Designing a nanobody against a Rhodobacterales DUF6455 protein

The target, a DUF6455 domain-containing protein from Rhodobacterales: MTPLGDLRRHFLLVKGMAKATDTDVEGAYAAGRLDQDEWAEMVRACRGCQWTKGCEAWLDGGQGAAVAPKPCCNRARLAMVRLEEELAG

The starting nanobody, numbered sequentially along the chain: QVQLVESGGGLVQAGGSLRLSCAASGFTGVVWRMEWYRQAPGKEREGVASVRRRGHGTRYADSVKGRFTISRDNAKNTVYLQMNSLKPEDTAVYYCNVEALTSAYGDRDYWGQGTQVTVSA

Backbone model:
Amino acid sequence: MTPLGDLRRHFLLVKGMAKATDTDVEGAYAAGRLDQDEWAEMVRACRGCQWTKGCEAWLDGGQGAAVAPKPCCNRARLAMVRLEEELAG
Amino acid sequence: QVQLVESGGGLVQAGGSLRLSCAASGFTGVVWRMEWYRQAPGKEREGVASVRRRGHGTRYADSVKGRFTISRDNAKNTVYLQMNSLKPEDTAVYYCNVEALTSAYGDRDYWGQGTQVTVSA
């Protein structure tokens, strides 16, 4: 049995990964391109992640990237948010 | 140590132009967003323009759209504000703000000292 990770911890990690990959999730939410259920699923996916320590180290390393690292559970969703912002603008 | 150095302010006649610069140094994290704010005497500080790392997501206050252009040079960690068609109501101290991801769990705002812009009628 594998309990989910702490809600606040993973909420912050999703926000950090978004910023490190130039993904404006807060703007997408405000614009209606990302709804409450999708946001909750991003956080839940991160809470079940087996790569949490790696994520922390990558974010603390401070360089960012154009796309999230392959082990990130939200890699595809973050890419979709970036694409939708470009299409809306 | 993080430092923000603003320049380019001054006195200009209405209809004129100025270009502000803010050179940021000493960062060890991802600079997520660079912004310009302004504060006129007796008023609250207000956001003027914002730009993200890739140059996407530029945002402007309604009062400056079409007249001001924000840009950034990531190699120099410098943000610019090109101000055209200046009006007396643009008179304010202009502040540079940098938002940087400082750890896996947070980000932090850094502020410059401000540069005075005065637009005469």

All structures and binding effects here are computed estimates that only experiments could confirm.

The first design pairs V30I in CDR1 with G106I in CDR3, and predicted binding is essentially unchanged. V30 rests against the target's Q63, and the larger isoleucine also reaches A20 and G64. However, the binder's L101 loses its contact with A20, and position 106 makes no lasting contact either way. Neither substitution is kept.

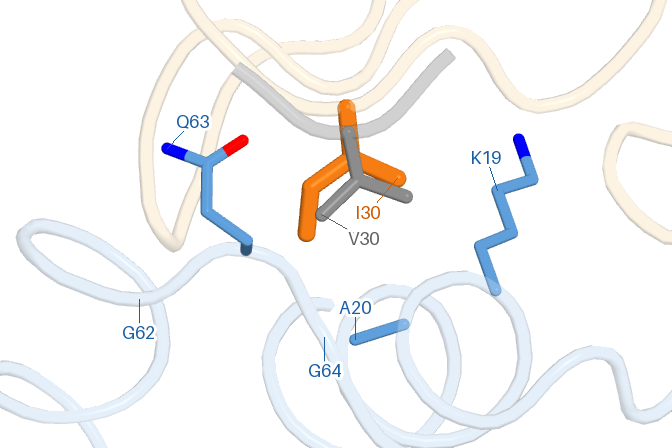
V30I, with the old side chain in gray, the new one in orange, and target residues including A20, Q63 and G64 in blue. Here and below, any dashes link polar atoms that lie close in one sampled model; the text goes by what most predictions agree on, which may be fewer bonds.

R53Y, in CDR2, comes out about level in the prediction. The arginine hydrogen-bonds to the backbone of the target's Q63, whereas tyrosine only grazes A20, D22, G64 and A65. That bond may be dispensable, or offset by new packing between the binder's R54 and the target's A66. R53 stays.

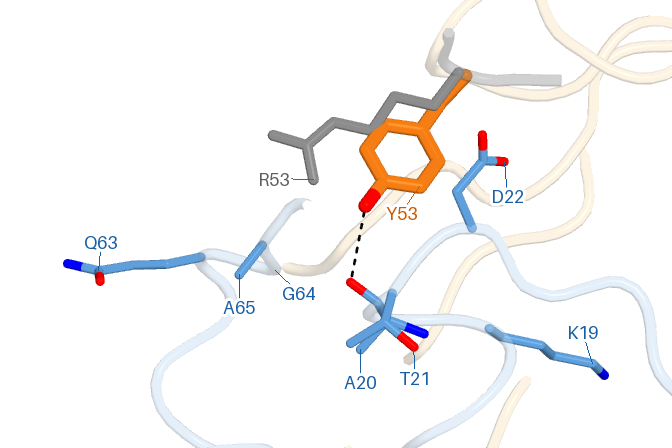
R53Y near target residues A20, D22, Q63, G64 and A65.

Combining R52D in CDR2 with S103N in CDR3 brings a large predicted loss. R52 forms salt bridges with the target's D22, D24 and E85, while S103 only brushes D60. The new design has no reliable bound arrangement to inspect. Placing a negative charge among acidic residues is a likely cause, although S103N may contribute.

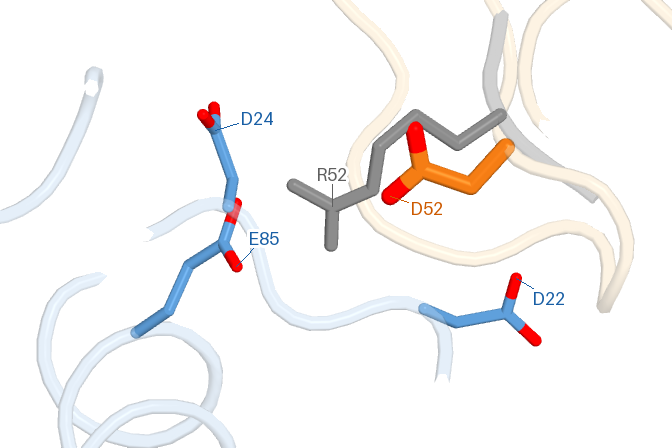
R52D beside target residues D22, D24 and E85.

R52N is predicted to bind more weakly than the starting design. The short, neutral asparagine gives up the salt bridges and hardly reaches the target's D22, D24 and E85. The binder's R33 gains a salt bridge to D24, and the backbones of R53 and R54 hydrogen-bond to D22, but these apparently do not compensate.

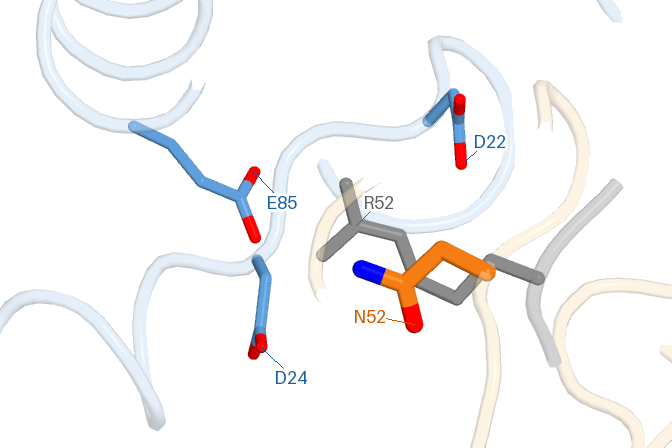
R52N with the target's D22, D24 and E85.

Y105A, in CDR3, underperforms in silico. The tyrosine hydrogen-bonds to the target's R9 and E56 and also lies against L12 and L13, so it suits a patch that is part charged and part hydrophobic. Alanine has neither ring nor hydroxyl and holds no stable contact there. The binder's S103 settles against the target's E56 and L59, seemingly a poor replacement.

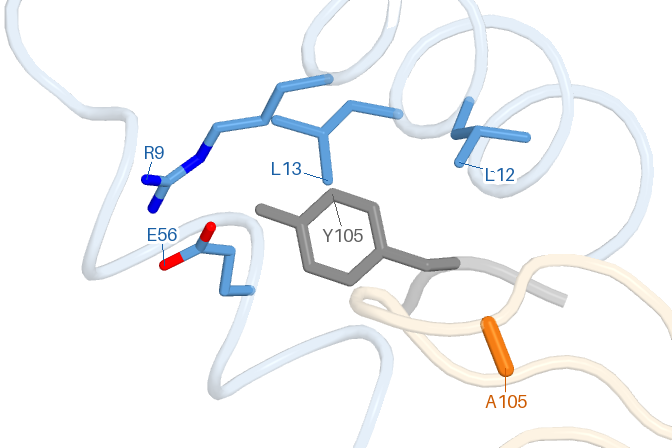
Y105A facing target residues R9, L12, L13 and E56.

With V30S, predicted binding stays about the same. Serine keeps valine's contact with the target's Q63 and adds A20, while the binder's H56 gains a hydrogen bond to the target's E86. Position 30 seems to tolerate a small polar side chain without benefiting, and valine remains.

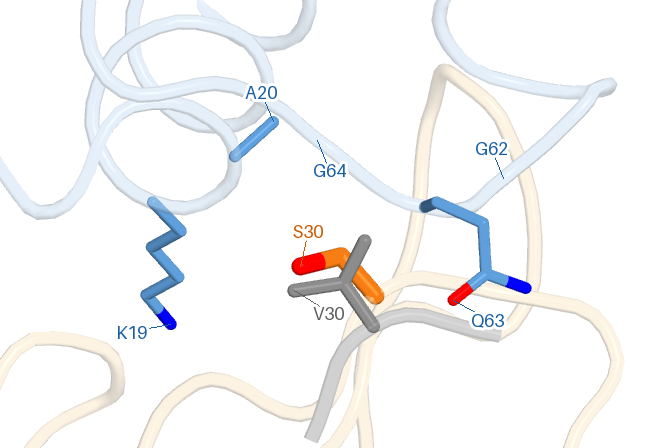
V30S near the target's A20 and Q63.

Y105L is predicted to weaken binding. Leucine is hydrophobic, but it cannot make tyrosine's hydrogen bonds to the target's R9 and E56, and it only skims L12. Hydrophobicity alone appears insufficient here.

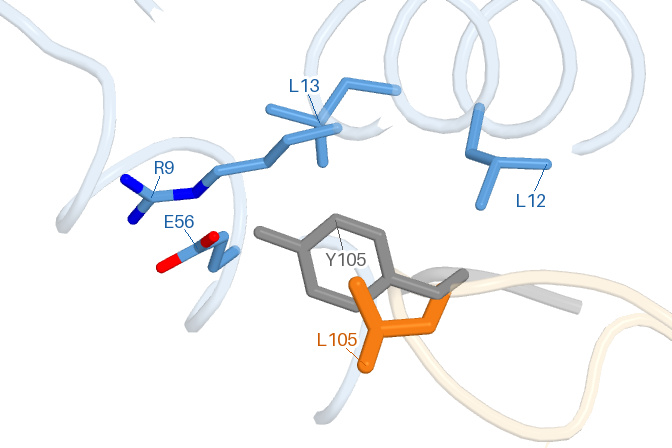
Y105L with target residues R9, L12, L13 and E56.

Y105H comes out behind in the prediction. Histidine offers a ring and can form hydrogen bonds, yet it makes no persistent contact with the target. As with alanine, the binder's A104 also loses its packing on the target's E56. These results suggest that the site needs tyrosine's combination of length, ring surface and polar tip.

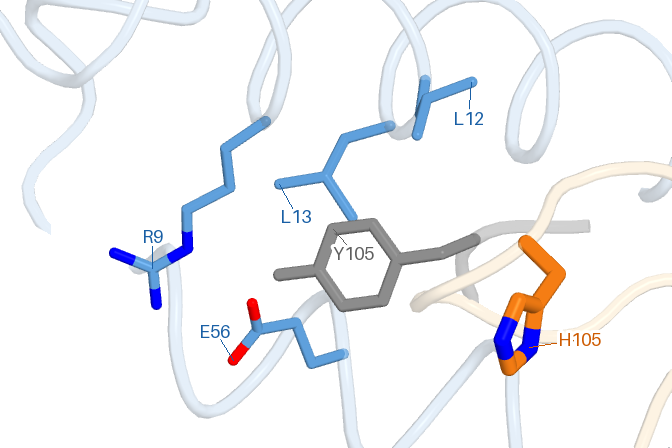
Y105H opposite the target's R9, L12, L13 and E56.

R52P gives a large predicted loss. The salt bridges to the target's D22, D24 and E85 are no longer possible, and no dependable binding position emerges. Proline also restricts the backbone and lacks an amide hydrogen, so it may distort CDR2.

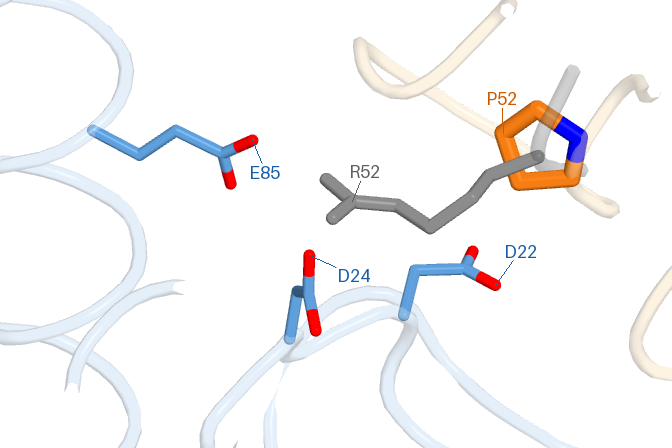
R52P near target residues D22, D24 and E85.

R52A is predicted to bind more weakly. In place of arginine's salt bridges and packing, alanine makes only a glancing contact with the target's D22, and the binder's W32 loses touch with the target's T23. As with asparagine, a short side chain seems to leave this site underfilled.

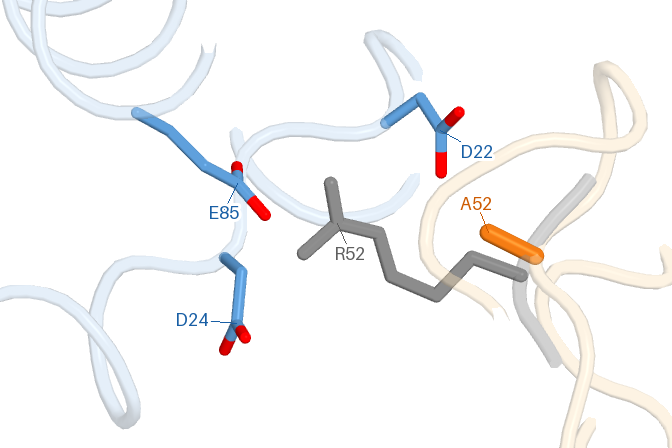
R52A alongside the target's D22, D24 and E85.

Together, E99Y and L101H in CDR3 produce no clear predicted change. Position 99 loses its salt bridge to the target's K19. Position 101 leaves A20, and its histidine hydrogen-bonds to the backbone of L12 and G16 while packing against K15, G16 and K19. The binder shifts on the target, and gains and losses may cancel. The starting sequence is still the best design so far.

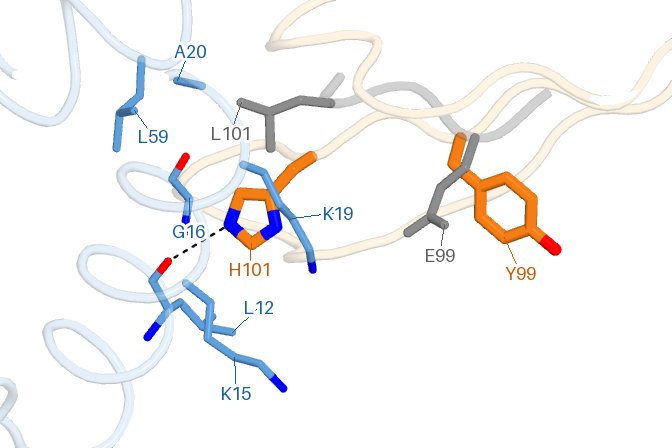
L101H and E99Y with target residues including L12, K15, G16, K19 and A20.

R52M is predicted to strengthen binding. Methionine forgoes arginine's salt bridges and lies along the target's D22, T23 and D24, while the binder's W32 withdraws from those residues. The backbones of the binder's R53 and R54 now hydrogen-bond to D22. Those bonds also appear with R52N, which fares worse, so the difference probably lies in packing by a long, flexible side chain. Even an acidic patch need not be met with a positive charge. R52M is carried forward.

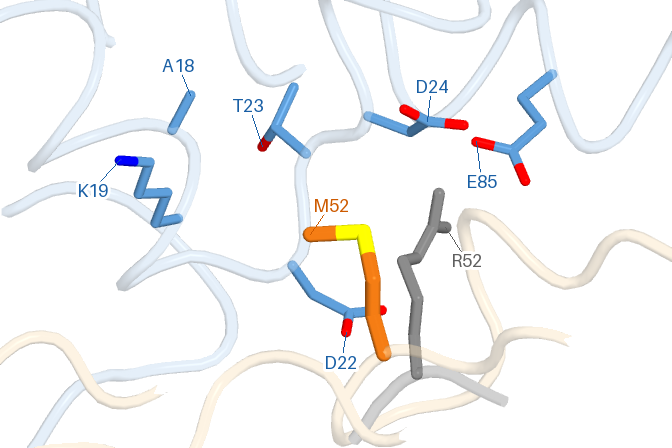
R52M with target residues including D22, T23, D24 and E85.

Adding V30L to that design yields a predicted gain. Valine here touches the target's G62 and Q63, whereas leucine packs against A20. Its extra reach may suit that small hydrophobic side chain. Isoleucine and serine also touched A20 without a gain, though in designs that still had R52, so the contact alone is an incomplete explanation. The best design so far now carries V30L and R52M.

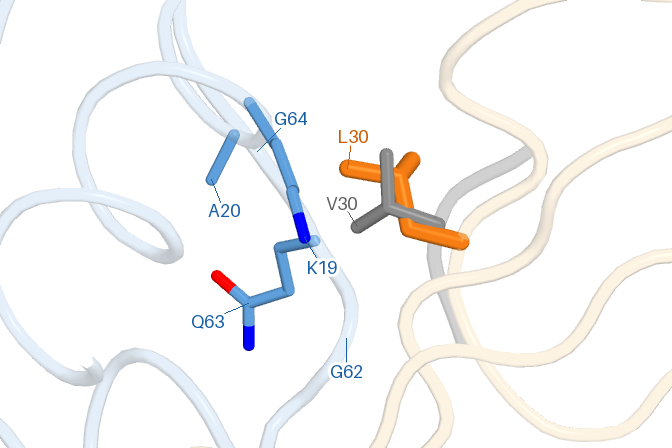
V30L near target residues A20, G62 and Q63.

R54S, in CDR2, underperforms that design in silico. R54 bonds to the target's D22 through its backbone and packs against D22 and A66. Serine still hydrogen-bonds to D22 but does not reach A66, and the binder's H56 loses its hydrogen bonds and packing with D22. The arginine may help hold the loop in place, and it is retained.

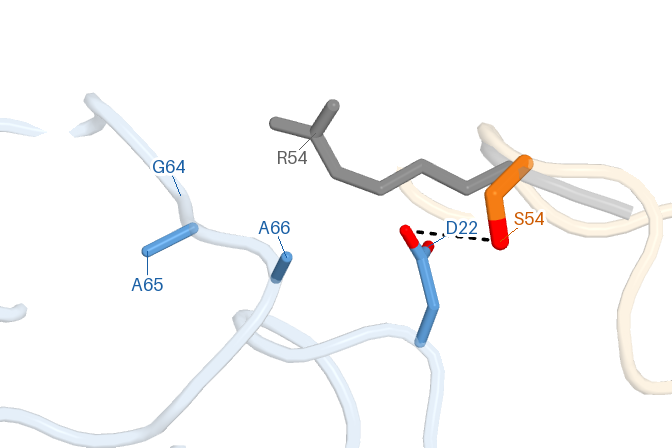
R54S with the target's D22 and A66.

G29N, in CDR1, neither helps nor hurts appreciably in the prediction. Neither glycine nor asparagine stays in contact with the target. The binder's L101 and D107 lose packing against the target's G16 and K19, respectively, at little apparent cost. The substitution is not adopted.

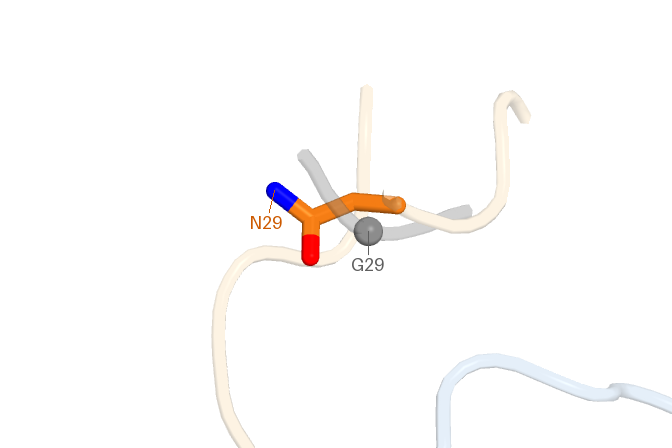
G29N, with no target residue close enough to be drawn.

G29N combined with E99K outperforms the best design so far in silico. N29 only brushes the target's G62, and position 99 has no stable contact before or after. Elsewhere, the binder's R33 gains a salt bridge to the target's D24, and L30 packs against G62. Since G29N alone makes no difference, E99K is implicated, by itself or together with N29. Replacing a negative charge with a positive one may suit this acidic target, but direct contacts do not explain the result. Both substitutions are kept.

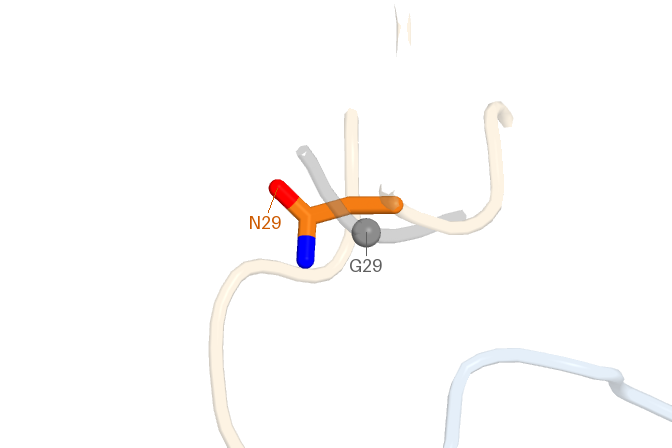
G29N in the design that also carries E99K, with no target residue near enough to be drawn.

G55E in CDR2 with D107F in CDR3 is predicted to bind much more weakly. Phenylalanine packs against the target's G16 and K19 but gives up aspartate's salt bridge to K19. G55 lightly touches the target's D22, whereas glutamate makes no lasting contact and brings negative charge toward an acidic surface. Losing glycine may also strain the loop. Either substitution could be responsible, and neither is kept.

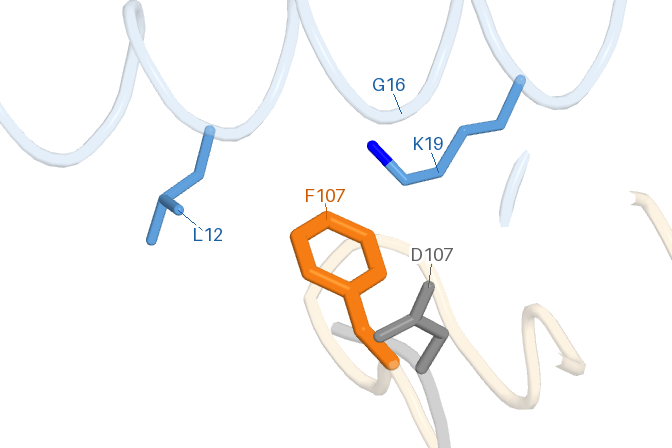
D107F near target residues L12, G16 and K19.

L30I with M52R comes out far behind in the prediction. Isoleucine keeps leucine's contacts with the target's A20, G62 and G64 and adds Q63, and arginine restores the salt bridges to D22, D24 and E85. Yet the binder's R33 loses its salt bridge to D24, and R53 and H56 lose hydrogen bonds to D22. Arginine may disrupt the network that forms around methionine, though the two substitutions cannot be separated.

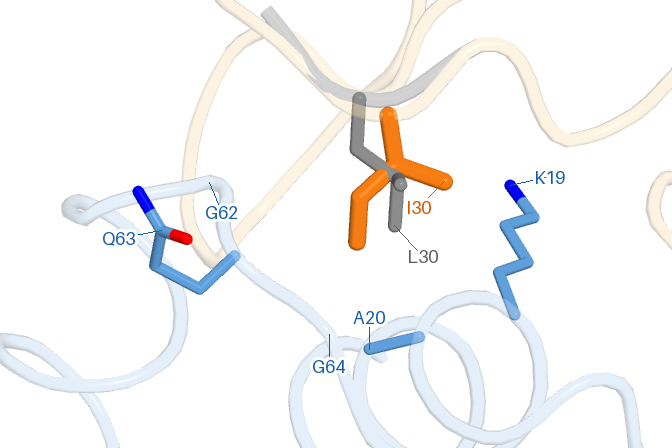
L30I with target residues including A20, G62, Q63 and G64.

The best design overall carries G29N, V30L, R52M and E99K. It has a confidently modelled interface and is predicted to bind far more tightly than the start.

Its sequence: QVQLVESGGGLVQAGGSLRLSCAASGFTNLVWRMEWYRQAPGKEREGVASVMRRGHGTRYADSVKGRFTISRDNAKNTVYLQMNSLKPEDTAVYYCNVKALTSAYGDRDYWGQGTQVTVSA

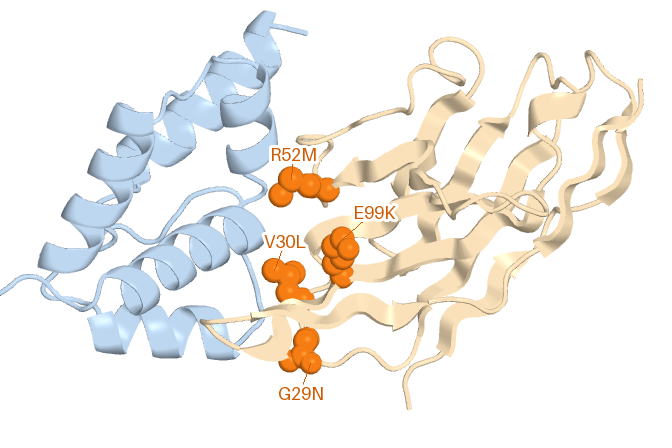
The final complex, with the target in pale blue, the binder in pale orange and the side chains that differ from the start as orange spheres.

The predictions favor a binder that closely covers the target's D22, T23 and D24. Position 52 does best with a long side chain, and methionine surpasses arginine. Around it, R54 packs against the target's D22 and A66, H56 and the CDR2 backbone hydrogen-bond to D22, and R33 and R59 form salt bridges with D24. In CDR3, the predictions favor tyrosine at 105, which meets both the charged R9 and E56 and the hydrophobic L12 and L13 of the target. They also favor leucine at 30, against the target's A20, and lysine at 99 when accompanied by N29.

They disfavor short side chains or proline at 52, serine at 54, and alanine, leucine or histidine at 105. On less certain evidence from paired substitutions, they also argue against adding acidic residues to CDR2 or giving up the salt bridge between the binder's D107 and the target's K19.